# Mutating a minibinder against an oyster perlucin-like protein

The binder covered a surface of the target formed by a proline-rich loop and the strands beside it, where exposed nonpolar side chains lay among backbone polar groups and charged residues. The target was a perlucin-like protein from oysters (Ostreidae), possibly a single domain of it, and the binder was a helical protein of 89 residues.

Target sequence: MFFRMRITSYTVFFCITYVLIFKTGFTESRCFYPWITFQKHCYMFGFNKKTWFDSKVECNKYNSYLARVETPAEDNWIIQQILALSKNTARYLWIGGNTLRKVGDWRWESTNEKVGYTFFYPLEPNSPTTERCLCYFSNRKKMLYWGDYICNGKIGFICERDN

Starting binder sequence: MIKEIFMEIFDAMSEEEKEAIRNMPPGKREIFNYALAKIVAELDLNTSDAEKVAKAAREFFKKHLPNEDISEYVELLVEVWLHFVKKKQ

A model of the two together, with the target as the first chain:
């Protein structure tokens, strides 16, 4: 009887330890509400309307930056979040792309790297001297695309930071 | 407002015109879209005068694409515009 209790105690201990290790592994994400995890980054979707400049300042308060969108997988995931969080009502959200240093030269504000991957609406960009900031917008079928927009326009925004 | 007009223009395009835009090299597509935006801003949105549109497009493309054959860009822009004007009526 005594040996059985000792073997049972070690078995229960290993099971509890195993569960705790898996639980801590499952909660290893560092993105707390309202931040959402995708791959190695945290994202926050702001629907309060701000200029591109005020949106950049807002992101900086959270040790973050206006989002870079560098891959189709990231783009598709962001689009799904915009649609879900806005209940299909969001029309415009700022991201970090801009030509503010040089007309026609799209760069990410956070890194000053050239924008490589793009998802412009087919008739976008179209206003290179007046619309110098990059946004998501929805078309008439409520599909989201990139477009150029007037940087002083007040729309939603997307912040990104490292995990 | 401007994005709404451009969505109307795109929706009025034929599938061949849409495909031509999608297949355009990104740098050329941006210049084409800018030409269309300038014409939207400067011409009567109801004009069906193809030669007036073509003249404006040629002047724009000669300025922004010097030393290139612009004839196909001019033709495409005029077709896109006339489809948009017809659909509005």
């Amino acid at each position: 009887m005594f040996f059985r209790m000792r073997i049972t105690s070690y078995t229960v201990f290993f099971c509890i330890t195993y569960v705790l290790i898996f639980k801590t592994g499952f909660t290893e994400s560092r993105c707390f509400y309202p931040w959402i995890t995708f791959q190695k980054h945290c994202y926050m979707f702001g629907f309060n309307k701000k200029t591109w400049f005020d949106s950049k300042v807002e992101c900086n308060k959270y040790n973050s930056y206006l989002a870079r969108v560098e891959t189709p997988a990231e783009d598709n995931w962001i689009i799904q979040q915009i649609l879900a969080l806005s209940k299909n009502t969001a029309r415009y959200l700022w991201i970090g792309g801009n030509t503010l240093r040089k007309v026609g030269d799209w760069r990410w504000e956070s890194t000053n790297e050239k924008v490589g991957y793009t998802f412009f609406y087919p008739l976008e960009p179209n206003s290179p001297t007046t619309e110098r900031c990059l946004c998501y917008f929805s078309n008439r079928k409520k599909m989201l695309y990139w477009g150029d927009y007037i940087c002083n326009g007040k729309i939603g925004f997307i912040c990104e930071r490292d995990n | 407002m401007i994005k709404e007009i451009f969505m109307e223009i795109f929706d009025a395009m034929s599938e061949e015109e849409k495909e031509a835009i999608r297949n355009m090299p990104p740098g050329k597509r941006e210049i084409f879209n800018y030409a269309l935006a300038k014409i939207v801003a400067e011409l009567d949105l109801n004009t069906s005068d193809a030669e007036k549109v073509a003249k404006a497009a040629r002047e724009f493309f000669k300025k922004h694409l010097p030393n290139e054959d612009i004839s196909e860009y001019v033709e495409l822009l005029v077709e896109v515009w006339l489809h948009f004007v017809k659909k509005k009526q």

All structures and effects on binding described here were predicted by computation, and none was measured.

In the starting model, binder helices 1 and 3 flanked the target loop running from Y121 to P128. Near the binder's N terminus, K3 reached the strands and formed salt bridges with target E124 and E131. A script chose the mutations and applied each set to the running best.

## F6S, I21Y and Y34M

The first variant changed F to S at position 6, I to Y at position 21 and Y to M at position 34. Its predicted hold on the target was far looser.

Binder F6 had rested against target L123 and N126, I21 against P122, and Y34 against P128. The variant could not be placed reliably, so its contacts were unknown. Serine may have left L123 poorly covered, although any of the mutations could have contributed.

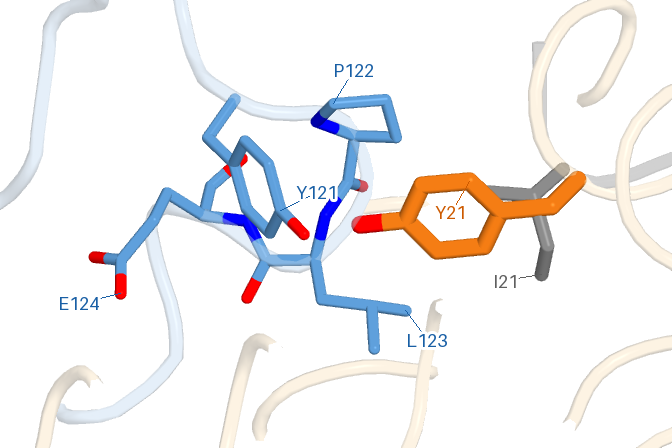
I to Y at position 21, overlaid on the earlier pose near target Y121 to E124, with the old side chain gray, the new one orange and target residues blue. Dashes in these pictures mark polar contacts in a single prediction; some don't hold up in repeat predictions, and the text doesn't count them.

## E4D, F10Y and Y34W

With E to D at position 4, F to Y at position 10 and Y to W at position 34, computed binding strength was higher than for the starting design.

In helix 3, binder W34 kept the contact with target P128 and extended to N126 and T129, so its broader ring was a plausible source of the gain. Y10 lay against target Y121, P122 and L123 as phenylalanine had, and position 4 remained without a lasting contact. Target R140 lost touch with binder M7 and exchanged its salt bridge partner from D11 to E8. This variant became the running best.

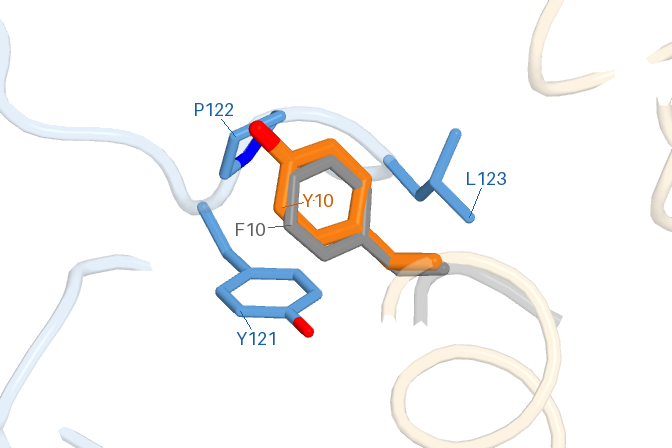
F to Y at position 10, beside target Y121, P122 and L123.

## K3W and N33L

Substituting K to W at position 3 and N to L at position 33 sharply reduced predicted affinity, and no dependable complex emerged.

Besides its salt bridges, binder K3 had hydrogen-bonded to the backbone of target D148 and leaned on Y92 and F137. Binder N33 had hydrogen-bonded to the backbone of target P122 and P125. Tryptophan lacks the charge and leucine lacks the amide, so both polar anchors were probably lost.

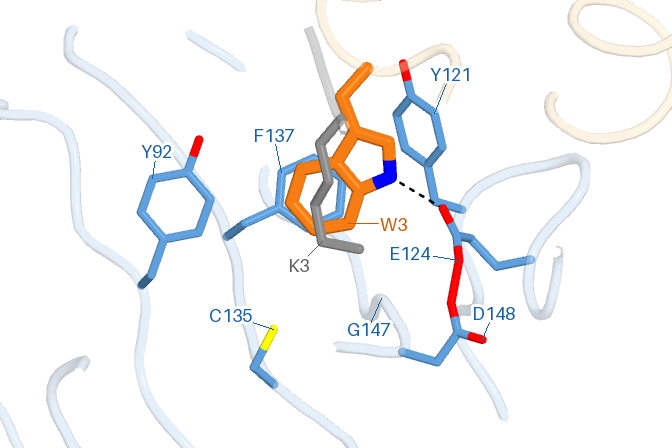
K to W at position 3, among target Y92, E124, F137 and D148.

## E30R and N33G

The binder was altered by E to R at position 30 and N to G at position 33. Its modelled grip was greatly loosened, leaving its position uncertain.

Binder E30 had touched target P125, and arginine reversed its charge. Glycine removed the N33 side chain that bonded to the loop backbone, and it also tends to destabilize helices. This second effect on helix 3 may have compounded the loss.

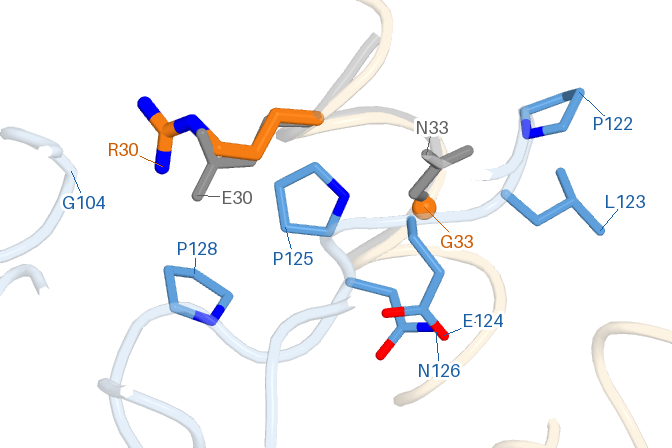
E to R at position 30 and N to G at position 33, overlaid on the earlier pose near target P122 to N126.

## E8L and D11N

Changing E to L at position 8 and D to N at position 11 left predicted target engagement far below that of the running best.

Binder E8 had paired with target R140, whereas D11 only grazed Y121. The mutations removed both acids that had served as partners for R140, which may have mattered. With no trustworthy model of the complex, however, the size of the drop was not fully explained.

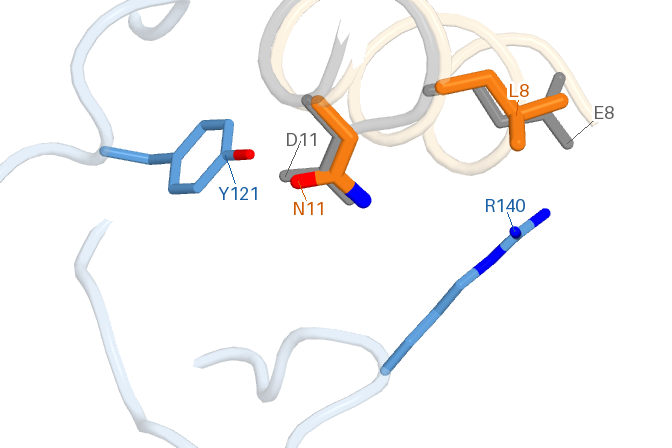
E to L at position 8 and D to N at position 11, overlaid on the earlier pose near target Y121 and R140.

## E8Q, E30D and L36D

This variant combined E to Q at position 8, E to D at position 30 and L to D at position 36. Its computed hold was much looser, with no clear binding arrangement.

Glutamine could not maintain the salt bridge to target R140, and aspartate shortened the side chain facing P125. Binder L36 had lain against target L123, so placing a charge beside that nonpolar residue was probably costly.

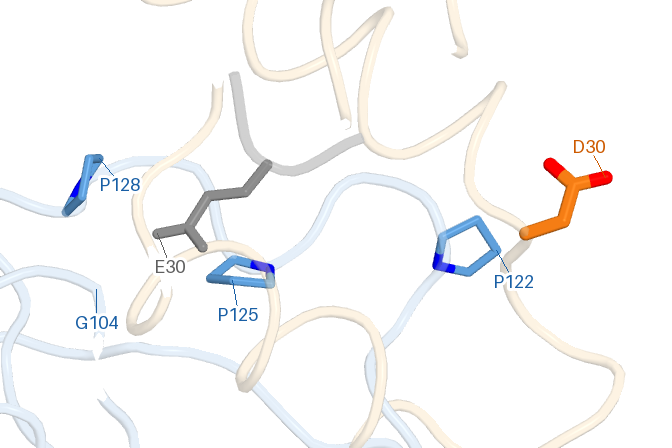
E to D at position 30, overlaid on the earlier pose near target G104, P125 and P128.

## E30Y and A37Q

For E to Y at position 30 and A to Q at position 37, predicted binding strength was higher than for the running best.

Where glutamate had met only target P125, binder Y30 also reached G104 and P128 and hydrogen-bonded to W106. Aromatic faces fit well against proline rings, which suggested that Y30 supplied much of the benefit. Q37 touched target N126, as alanine had. Both mutations were carried forward.

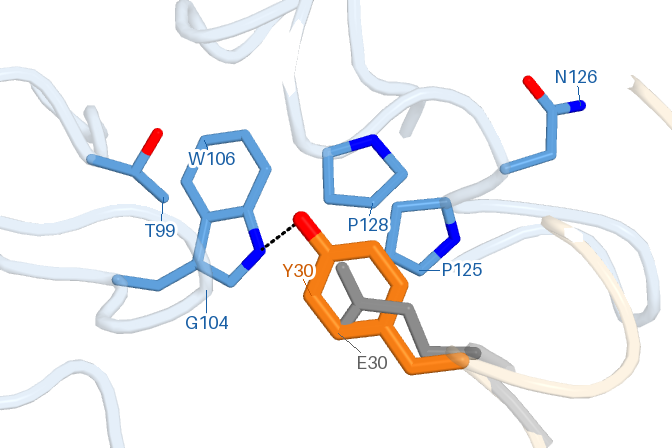
E to Y at position 30, beside target G104, W106, P125 and P128.

## K3Y, D4W, N33Y and W34L

The substitutions K to Y at position 3, D to W at position 4, N to Y at position 33 and W to L at position 34 severely reduced expected affinity.

No reliable placement was found. Tyrosines replaced the charge of binder K3 and the compact amide of N33, while leucine offered less surface than W34 to target N126, P128 and T129. Binder D4 had only brushed target R140. Added aromatic bulk apparently could not compensate for the lost interactions.

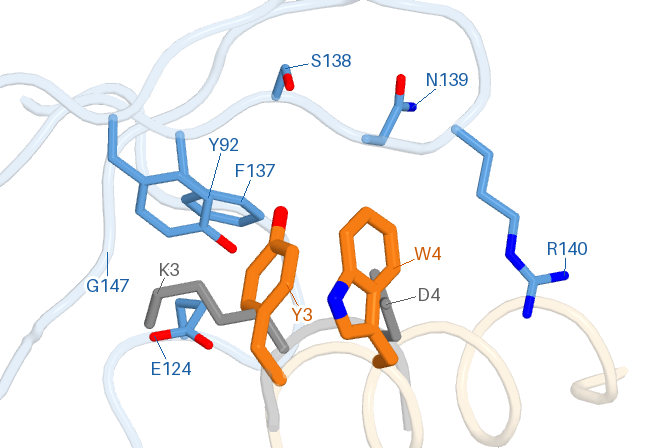
K to Y at position 3 and D to W at position 4, overlaid on the earlier pose near target Y92, E124, F137 and R140.

## Y10W, I21T and L36F

The binder received Y to W at position 10, I to T at position 21 and L to F at position 36. Its predicted grip was markedly loosened, and its placement became doubtful.

All these positions had surrounded target P122 and L123. Larger rings at 10 and 36 may have crowded that part of the loop, while threonine gave P122 a smaller, more polar neighbor.

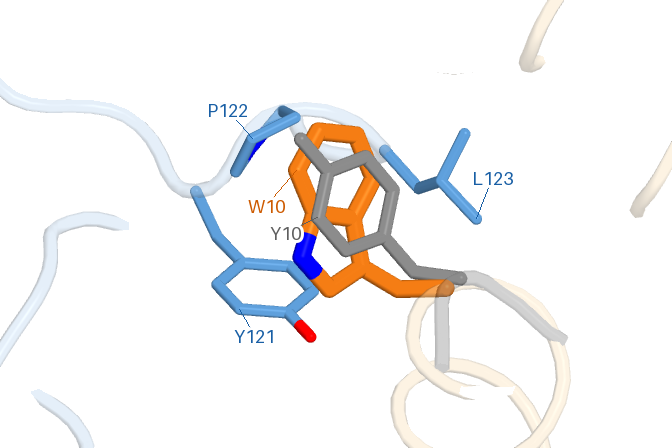
Y to W at position 10, overlaid on the earlier pose near target Y121, P122 and L123.

## F6M, E8A, Y10S and Q37M

With F to M at position 6, E to A at position 8, Y to S at position 10 and Q to M at position 37, modelled engagement was greatly reduced.

Binder S10 still touched target Y121 and L123 but no longer reached P122. M6 kept the partners of phenylalanine, M37 shifted from target N126 to S127, and position 8 only skimmed R140 before and after.

Elsewhere, binder K3 lost contact with target Y92 and F137, and M7 with Y121. New contacts from binder D11, K18 and R29 to target Y121, P122 and F120, respectively, did not compensate. Removing the ring at position 10 may have unsettled helix 1.

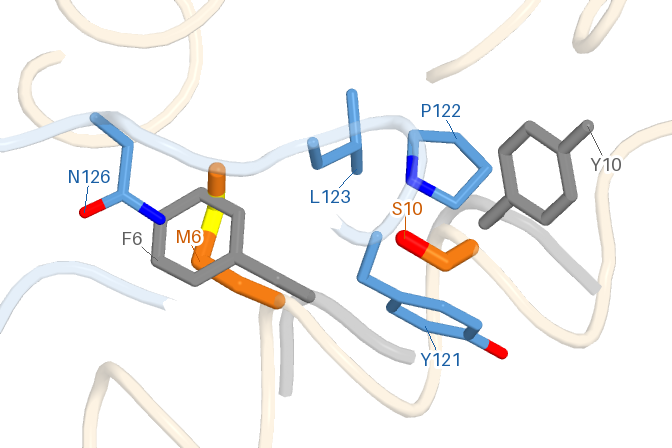
Y to S at position 10 and F to M at position 6, near target Y121, P122, L123 and N126.

## Y10R, Y30E and N33V

The next variant carried Y to R at position 10, Y to E at position 30 and N to V at position 33. Its predicted hold was far looser, and no convincing complex formed in the model.

Arginine brought charge to the largely nonpolar patch at target Y121 to L123, and valine could not reproduce the hydrogen bonds of binder N33. Glutamate at 30 had been tolerated earlier, so the other mutations seemed likelier causes of so large a loss.

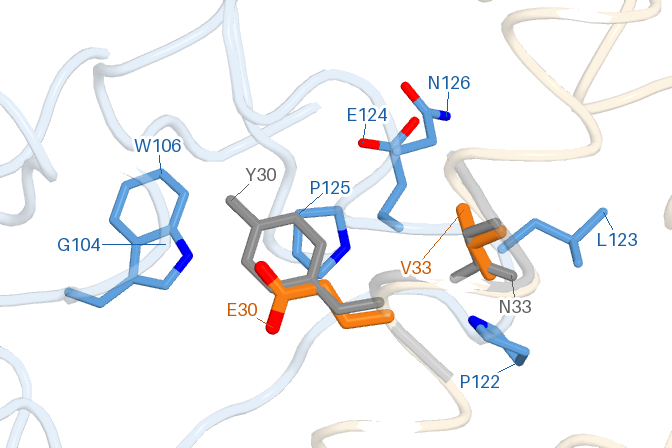
N to V at position 33 and Y to E at position 30, overlaid on the earlier pose near target W106 and P122 to N126.

## I9V, Y10R and L36V

After I to V at position 9, Y to R at position 10 and L to V at position 36, computed binding strength was much lower than for the running best.

The original residues had all contacted target L123. Although the variant's own contacts could not be resolved, shorter valines and a charged arginine probably made a poorer enclosure for that leucine.

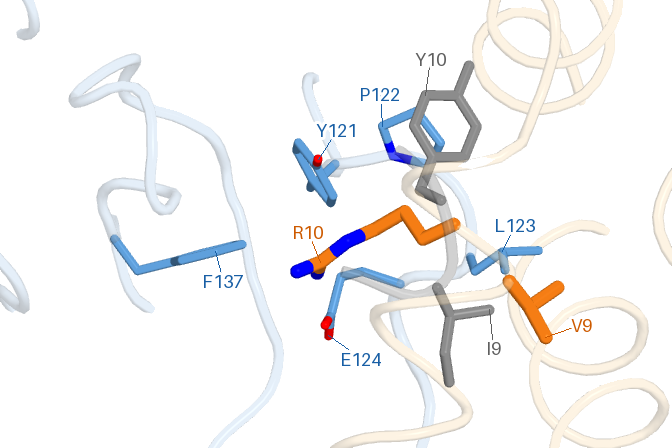
Y to R at position 10 and I to V at position 9, near target Y121 to E124 and F137.

## F6L, M7F, V40I and K55E

Substituting F to L at position 6, M to F at position 7, V to I at position 40 and K to E at position 55 enhanced predicted affinity.

Binder F7 retained methionine's contacts with target Y121, F137 and N139 and added S138 and Y145, plausibly filling this aromatic patch more completely. L6 stayed on target L123 while trading N126 for E124. Binder D4 gained a salt bridge with target R91, and N33 a hydrogen bond to the L123 backbone.

Positions 40 and 55 had no persistent target contact, so their contribution was unclear. The whole set entered the running best.

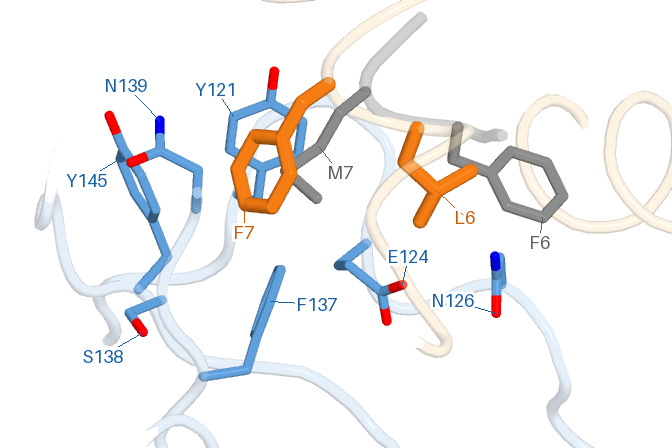
M to F at position 7 and F to L at position 6, near target Y121, E124, F137 and Y145.

## K3V, L6Y, F7M and W34Y

The binder was altered by K to V at position 3, L to Y at position 6, F to M at position 7 and W to Y at position 34. Its expected grip was drastically loosened, with no well-defined complex.

Valine abolished the charge through which binder K3 paired with target E124, E131 and D148, and Y6 added bulk beside L123. Since M7 and Y34 had been workable earlier, suspicion fell mainly on positions 3 and 6.

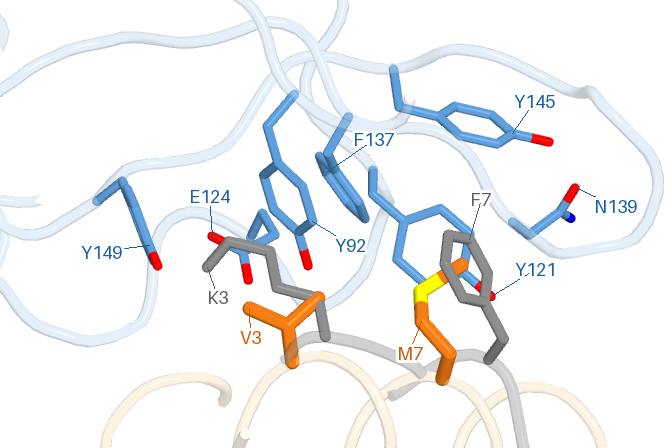
K to V at position 3 and F to M at position 7, overlaid on the earlier pose near target Y92, E124, F137 and Y145.

## Y10F, A12S and L43T

With Y to F at position 10, A to S at position 12 and L to T at position 43, predicted engagement was comparable to the running best, which was retained.

Binder F10 covered target Y121, P122 and L123 just as tyrosine had, suggesting that the ring mattered more than the hydroxyl. Positions 12 and 43 made no regular target contact. The hydrogen bond from binder Y30 to target W106 disappeared without an evident penalty.

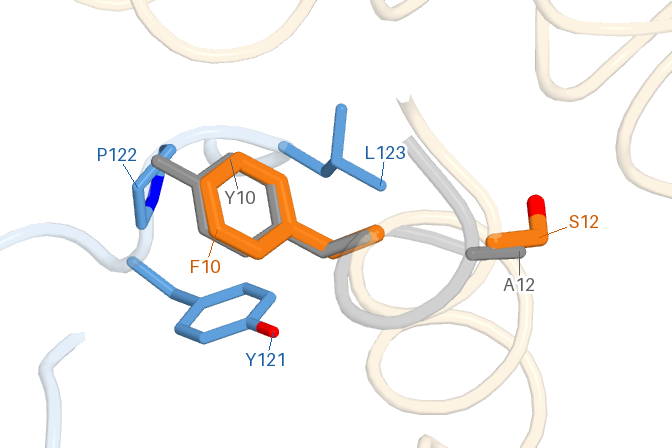
Y to F at position 10 and A to S at position 12, near target Y121, P122 and L123.

## The resulting design

The best design overall carried D4, L6, F7, Y10, Y30, W34, Q37, I40 and E55. Its interface was modelled with confidence, and its predicted binding was far better than at the start.

Final binder sequence: MIKDILFEIYDAMSEEEKEAIRNMPPGKRYIFNWALQKIIAELDLNTSDAEKVAEAAREFFKKHLPNEDISEYVELLVEVWLHFVKKKQ

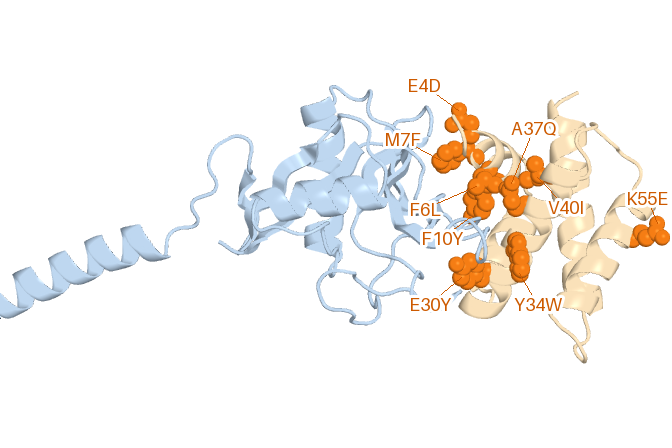
The whole final complex, with the target pale blue, the binder pale orange and side chains that differ from the start as orange spheres.

## What the predictions favored

The predictions favored a nonpolar enclosure around target P122 and L123, built from binder L6, I9, M13, I21, L36 and a phenylalanine or tyrosine at position 10. They also favored aromatic side chains on either side: F7 against target Y121, F137 and Y145, and Y30 and W34 around P125 to T129.

Polar anchors completed the interface. Binder K3 met the target's acidic E124, E131 and D148, N33 bonded to the loop backbone, and D4 paired with R91. Every variant that replaced K3 or N33 fared far worse in the models, as did those that removed the acid at position 8.

The predictions argued against charged, much smaller or oversized side chains around target L123. Because mutations always came in groups, these preferences remained inferences about individual positions.